Fitting a minibinder to a loop and helices of a RidA protein

A phenylalanine sits just after a proline on a loop of this target, a RidA family protein from Bacillota. Its ring, together with nearby helices bearing arginines and glutamates, formed the site for a helical minibinder of 85 residues. All structures and binding effects described here are model predictions, and experiments might tell a different story.

The target sequence: MLDADIWVKGNRMNRKFESGKAYIPSPTVSQAVISGSYAFISGQISYDAGTGEYVKDGIAGQTRRVLGNIQGILRDMGRTLQDIVYFDITLSSMELFGEMDRAYAEFFPFTCPPARKTVASEIWGGMDIEISAIVSMTD

The starting binder: MGEELIEMAEKELKNVKTFEEFLKLKKEFEEVVKKLGYDLEDASKLMEYYIEIYKEDPSEKTFKNLKEMLKNVILNFIEYIESQQ

Structure prediction before any mutation:
């Protein structure tokens, strides 16, 4: 694997970040990138890192698994859900919004949730939810 | 420390076999949250929604979903209070 310093030109630095607790994408996508005060987590879908299987067990199950995967990446960064400033959520259909939102609320029952965008579109792998995130890396 | 609390919560949930035991664990959790000074309004509305789903269709599937919801609420409360330390 190339050293992150190979990608530095002048004083610009972006650093690839990877956690085995979630899906590791193809070589054309970083699972996450740390850039200054923020990290950017690529879209996560309902993947079980322990079994290597995609799990399509309804929107509540998928939402929980996606957020759990993001939590795993965050823990390896030394962060928590409290450090998320923005979620970009794609659903396969807006009919899933209510059930998705209730499962999502299980992860923020006592705190202010982050800023969020929710839309409907086709998701790779035929899954029903995909979430990408922007993380604050400052205390 | 946080891993110890998470493991204890998961163990307690595994021991919940009936709806009555579920309600007891829920009440114990709510008493802890109140004692620590946190607001339960949103969490209670969420938990009541899932409870009504179970009551309308009591089954292994709906009970498992009810327990999974409570697990996530508890674990994310633990994560939150640890982030405040």

In the starting model, the binder's Phe29, Val33, Leu40, Ala43, Val73, Phe77 and Tyr80 gathered around that ring, the target's Phe110. A script chose the changes, and each mutant was built on and compared with the incumbent, the best design up to that point.

The first mutant combined L46I and N72F. In the binder's third helix, Leu46 lay against the target's Arg102, Ala105 and Glu106; in the fourth, Asn72 hydrogen-bonded to Glu106 and touched Phe107. The modelled interface deteriorated sharply. Ile46 traded Arg102 for Pro109, and Phe72 rested on the target's Arg64, Glu106 and Phe107 without the hydrogen bond. The binder's Tyr50 also lost its bond to Arg64, so extra packing may have been poor compensation for polar contacts.

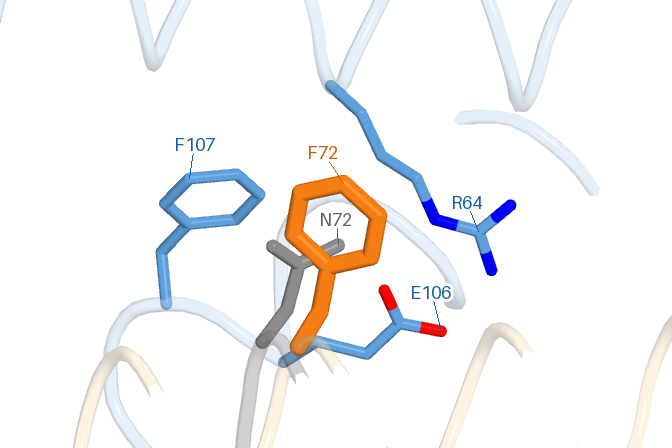
N72F beside the target's Arg64, Glu106 and Phe107, with the old side chain gray, the new one orange and target residues blue. These views use one predicted model apiece and draw its polar contacts as dashes; some don't hold up in repeat predictions, and the text doesn't count them.

N76F and F77W altered neighbors in the fourth helix. Asn76 hydrogen-bonded to the target's Gln71 and touched Phe107, while Phe77 met Phe110. The modelled interface deteriorated badly, with no reliable placement for the binder. Two larger side chains in a row may have crowded the site.

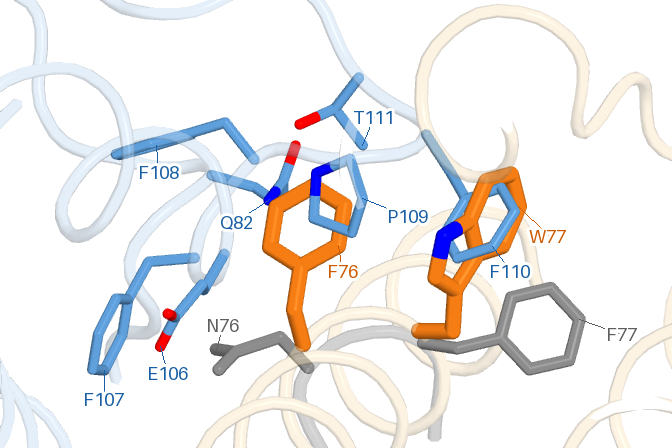
N76F and F77W laid onto the incumbent's pose, near the target's Gln82 and Glu106 through Thr111.

Next came N65R and E79L, in the same helix. Asn65 hydrogen-bonded to the target's Arg64, while Glu79 bonded to Gln71, formed a salt bridge with Arg75 and touched Thr80. A large deterioration followed, and the model could not settle on an interface. Arginine facing arginine would be expected to repel, and leucine cannot make glutamate's polar bonds.

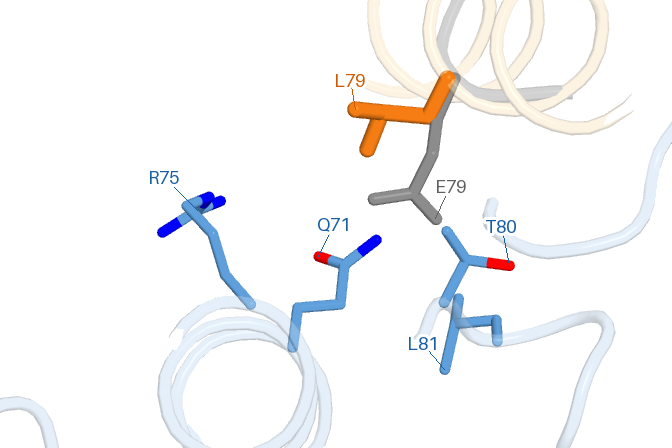
E79L with the target's Gln71, Arg75, Thr80 and Leu81.

L46Q and S83T changed the leucine lying across the target's Arg102, Ala105 and Glu106, and a serine touching its Gln82. The modelled interface deteriorated. Thr83 kept its contact, but Gln46 reached only Ala105, and the binder's Val73 slipped off the target's Pro109 and Phe110. Glutamine probably covered this stretch of helix less well than leucine, though the loss of Glu79's salt bridge with the target's Arg75 may also have mattered.

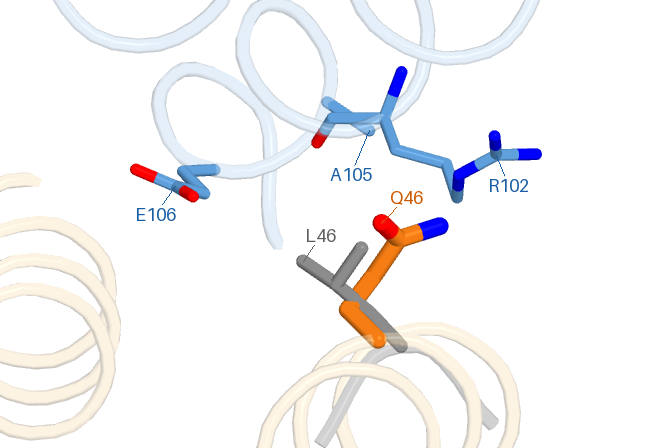
L46Q with the target's Arg102, Ala105 and Glu106.

Y49V and Y80N replaced two binder tyrosines. Tyr49 had leaned on and hydrogen-bonded to the target's Arg102, and Tyr80 had covered its Gln82, Phe110 and Thr111. Here the modelled interface deteriorated severely, leaving the binding position uncertain. Both replacements were shorter and may have failed to reach those partners.

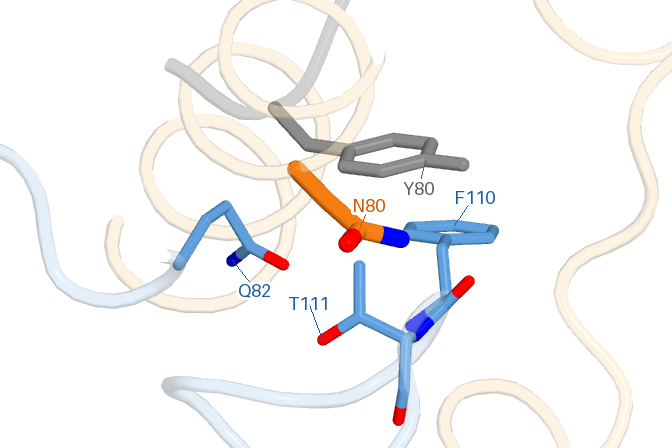
Y80N laid onto the incumbent's pose, beside the target's Gln82, Phe110 and Thr111.

In the mutant with V73R and E79W, the old valine had nestled against the target's Glu106, Pro109 and Phe110, and the old glutamate had bonded to Gln71 and Arg75. The modelled interface deteriorated greatly, and no trustworthy complex emerged. Arginine was perhaps too long for valine's space, while tryptophan removed a charge that complemented Arg75.

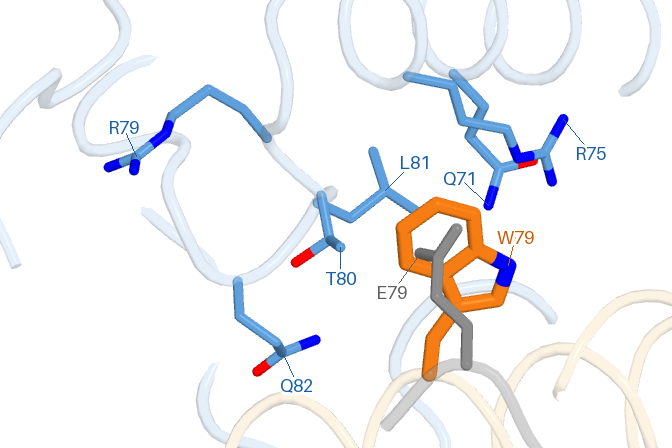
E79W laid onto the incumbent's pose, with the target's Gln71, Arg75 and Arg79 through Gln82.

L46E and E79S revisited the leucine beside the target's Glu106 and the glutamate paired with its Arg75. The deterioration in the modelled interface was large, with no dependable pose to inspect. Glu46 would put one acid beside another, and Ser79 would probably be too short to keep the old bonds.

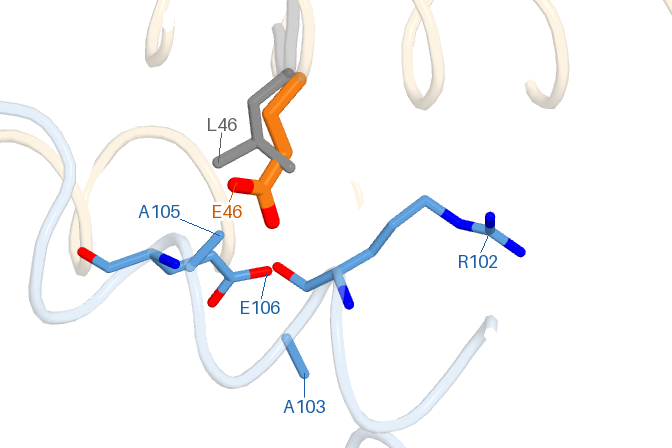
L46E laid onto the incumbent's pose, with the target's Arg102, Ala103, Ala105 and Glu106.

L46R and M69K put positive charges in place of two binder residues that touched the target's Glu106. The modelled interface deteriorated steeply, and the binder found no convincing seat. Despite the opposite charge on offer, the surface around Glu106 may need hydrophobic cover at these positions.

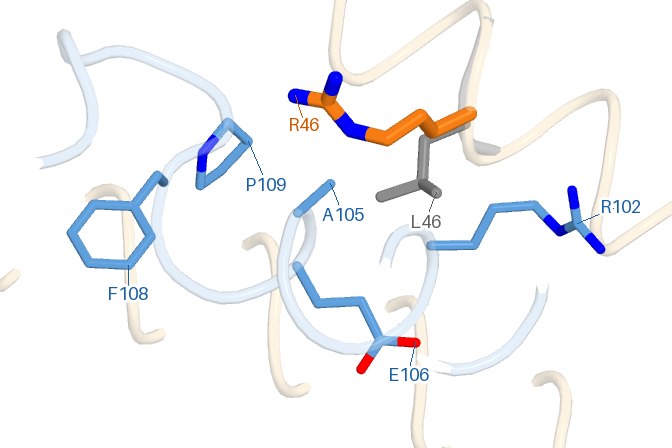
L46R laid onto the incumbent's pose, with the target's Arg102, Ala105, Glu106, Phe108 and Pro109.

V73Y and Y80M changed two residues flanking the target's Phe110; Val73 also met Glu106 and Pro109, and Tyr80 also met Gln82 and Thr111. The modelled interface deteriorated by a wide margin. Tyr73 no longer touched Phe110, and Met80 let go of Gln82. Possibly the tyrosine was too bulky for its niche and the methionine too narrow for its own.

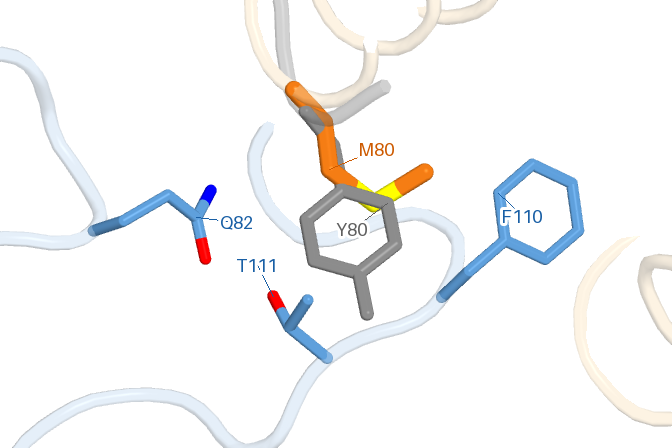
Y80M with the target's Gln82, Phe110 and Thr111.

D42K and N65D were tried together. Asp42, in the third helix, only grazed the target's Pro109, and Asn65 hydrogen-bonded to its Arg64. The modelled interface improved, and this mutant became the incumbent. Lys42 lay along Pro109 and hydrogen-bonded to the backbone of the target's Phe108 and Thr111, while Asp65 formed a salt bridge with Arg64. The binder's Tyr50 exchanged its Arg64 bond for bonds to the backbone of Arg102 and Ala103. Lysine can reach and donate to backbone carbonyls, and aspartate complements arginine, so either change or both could explain the gain.

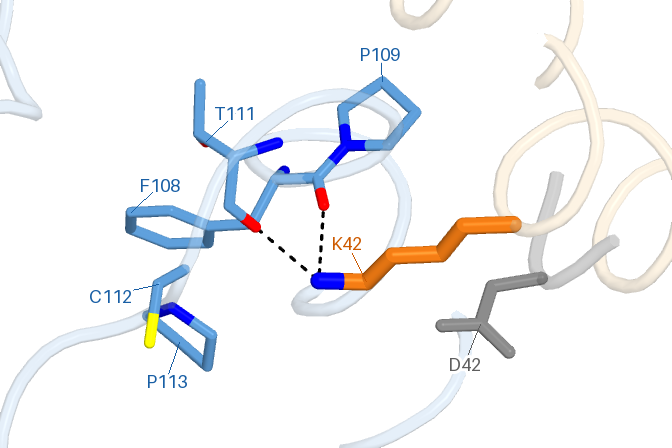
D42K with the target's Phe108, Pro109, Thr111, Cys112 and Pro113.

On that background, L40I and F77N replaced two residues resting on the target's Phe110. The modelled interface deteriorated heavily. Both new side chains still touched the ring, and Asn77 added Pro109, but the binder's Phe29 lost contact with Phe110. A polar amide may have disturbed this hydrophobic pocket.

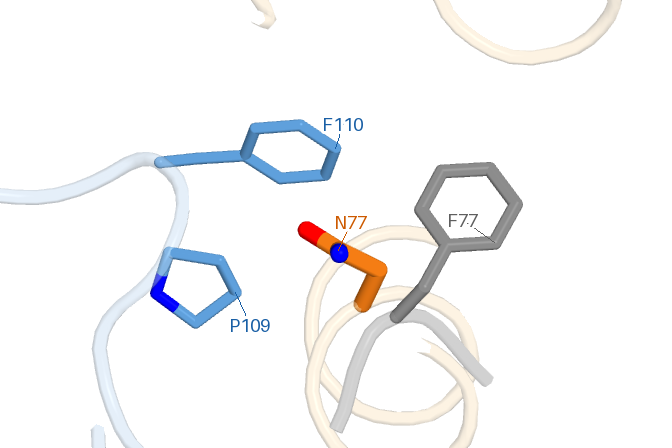
F77N with the target's Pro109 and Phe110.

V33F and N76I followed. Val33, in the second helix, touched the target's Phe110, and Asn76 bonded to Gln71 while lying against Phe107 and Pro109. The result was a much deteriorated modelled interface. Phe33 stayed on Phe110, and Ile76 gained that contact but gave up Gln71. As with N76F, losing the amide may have been costly, although Phe33 could also have crowded the pocket.

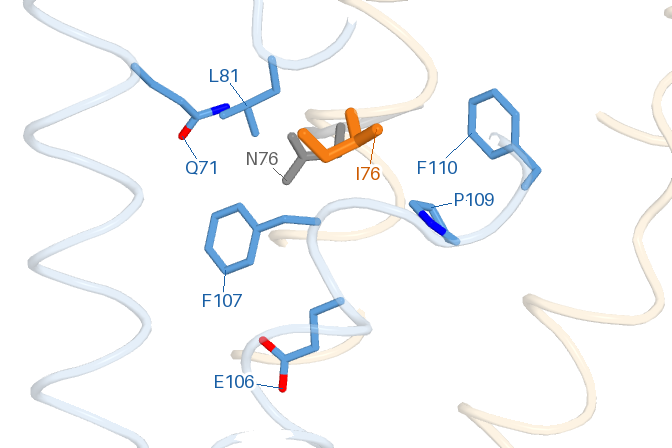
N76I with the target's Gln71, Leu81, Glu106, Phe107, Pro109 and Phe110.

Y50D and F77A removed two binder rings. Tyr50 had packed against the target's Arg102 and bonded to Glu106 and the backbone of Arg102 and Ala103; Phe77 had touched Phe110. The modelled interface deteriorated. Asp50 lost those bonds and sat near the like-charged Glu106. Ala77 still met Phe110, and the binder's Tyr38 joined it, but Phe29 and Ala43 dropped away. Repulsion and a looser pocket were both plausible causes.

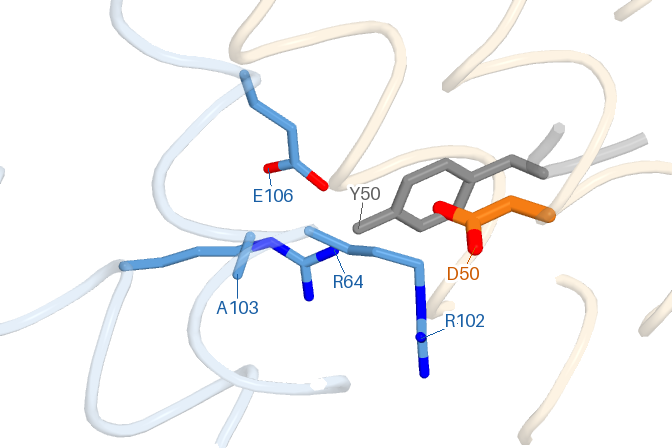
Y50D with the target's Arg64, Arg102, Ala103 and Glu106.

Y49E and K64N involved a tyrosine that by now only packed against the target's Arg102, and a binder lysine with no lasting target contact. The modelled interface improved, making this mutant the new incumbent. Glu49 kept the packing and added a salt bridge with Arg102, while the binder's Tyr50 regained its bond to the target's Arg64. Asn64 made no consistent contact. The new charge pair was the likelier explanation, though the changes were not separated.

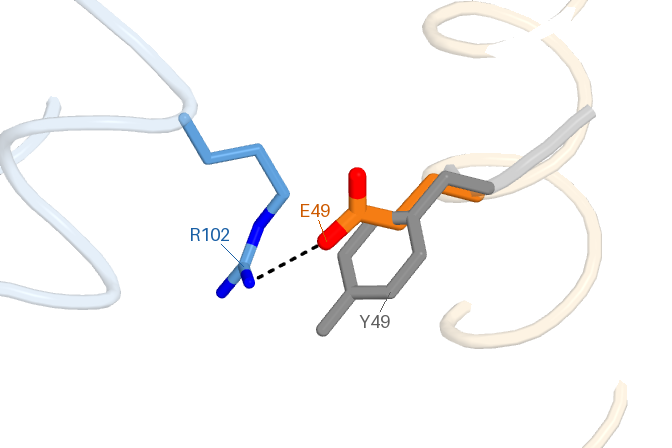
Y49E with the target's Arg102.

A43L and L46F enlarged two residues in the third helix, where Ala43 touched the target's Phe110 and Leu46 its Ala105 and Glu106. The modelled interface deteriorated. Both replacements kept those partners, but the binder's Leu40 left Phe110, and Lys42 lost its contacts with Phe108 and Pro109. The added bulk may have nudged the helix away from the loop.

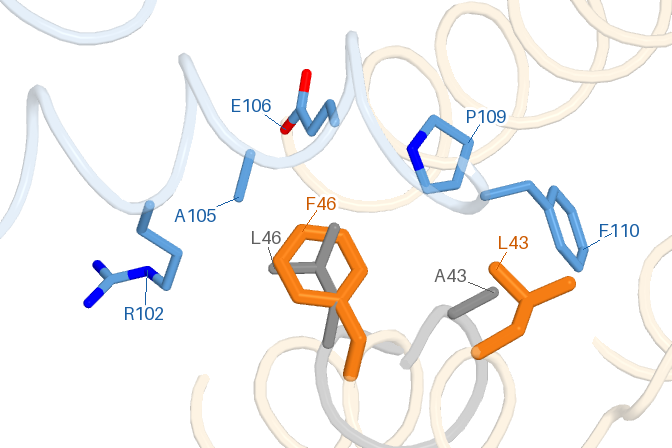
L46F and A43L with the target's Arg102, Ala105, Glu106, Pro109 and Phe110.

D65Y and E79H replaced two binder acids. Asp65 paired with the target's Arg64, albeit close to its Glu99, and Glu79 now touched Thr80 and bonded to the backbone of Leu81. The modelled interface deteriorated drastically, and the binder's position became unclear. Losing the salt bridge and backbone bond probably outweighed any relief from the nearby Glu99.

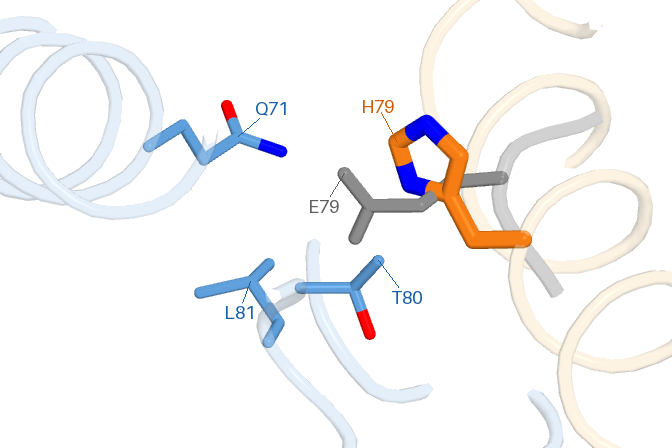
E79H with the target's Gln71, Thr80 and Leu81.

With N72I and V73W, the outgoing asparagine had bonded to the target's Glu106 and touched Phe107, and the valine had rested on Pro109. Again the modelled interface deteriorated sharply. Ile72 packed against Arg64, Glu106 and Phe107, and Trp73 bonded to the Glu106 backbone, but the binder's Lys42, Tyr50 and Glu79 each lost a contact. This echoed the earlier mutants at both positions, suggesting a need for an amide at 72 and little bulk at 73.

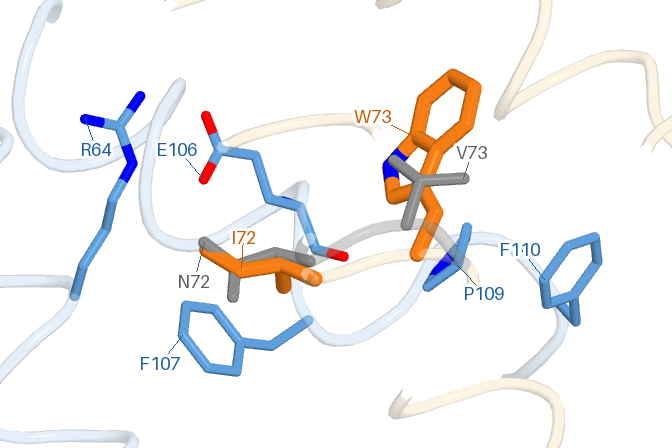
N72I and V73W with the target's Arg64, Glu106, Phe107, Pro109 and Phe110.

E28K and L40S changed a second-helix glutamate with no persistent target contact and a leucine resting on the target's Phe110. The modelled interface was essentially unchanged, and the incumbent stayed. Lys28 likewise found no regular partner, and Ser40 only brushed the ring, suggesting that Leu40 was a dispensable part of the pocket.

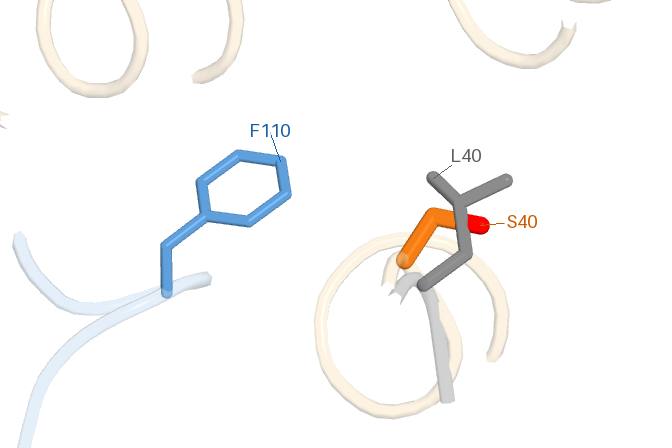
L40S with the target's Phe110.

The best design overall carried D42K, Y49E, K64N and N65D. Its interface was confidently predicted and greatly improved over the start.

The final binder: MGEELIEMAEKELKNVKTFEEFLKLKKEFEEVVKKLGYDLEKASKLMEEYIEIYKEDPSEKTFNDLKEMLKNVILNFIEYIESQQ

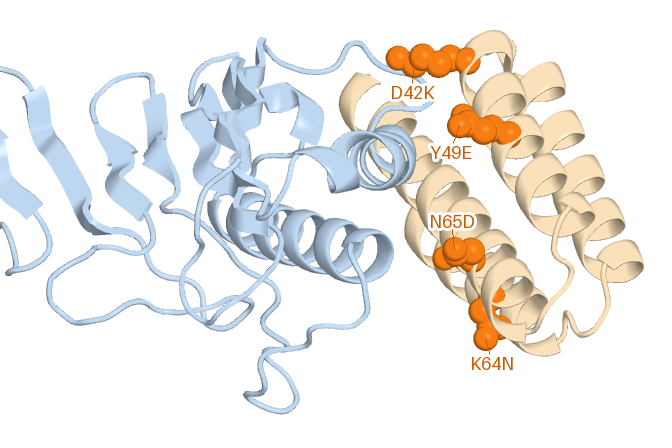
The whole final complex, with the target pale blue, the binder pale orange and side chains that differ from the start as orange spheres.

Because changes came in pairs, the lessons for single positions remain inferences. The predictions favored a hydrophobic pocket for the target's Phe110, built from the binder's Phe29, Val33, Ala43, Phe77 and Tyr80, with some freedom at position 40. Beside it, they favored a compact Val73 against the target's Pro109, and Leu46 and Met69 over its Glu106. Around the edges, they favored acids at binder positions 49 and 65, facing the target's Arg102 and Arg64, and a lysine at 42 reaching the loop backbone.

The predictions also favored keeping the binder's hydrogen-bonding Tyr50, Asn72, Asn76 and Glu79. They argued against charge at 46, like charges facing each other, extra bulk at 43 or 73, and trading those polar bonds for more hydrophobic contact.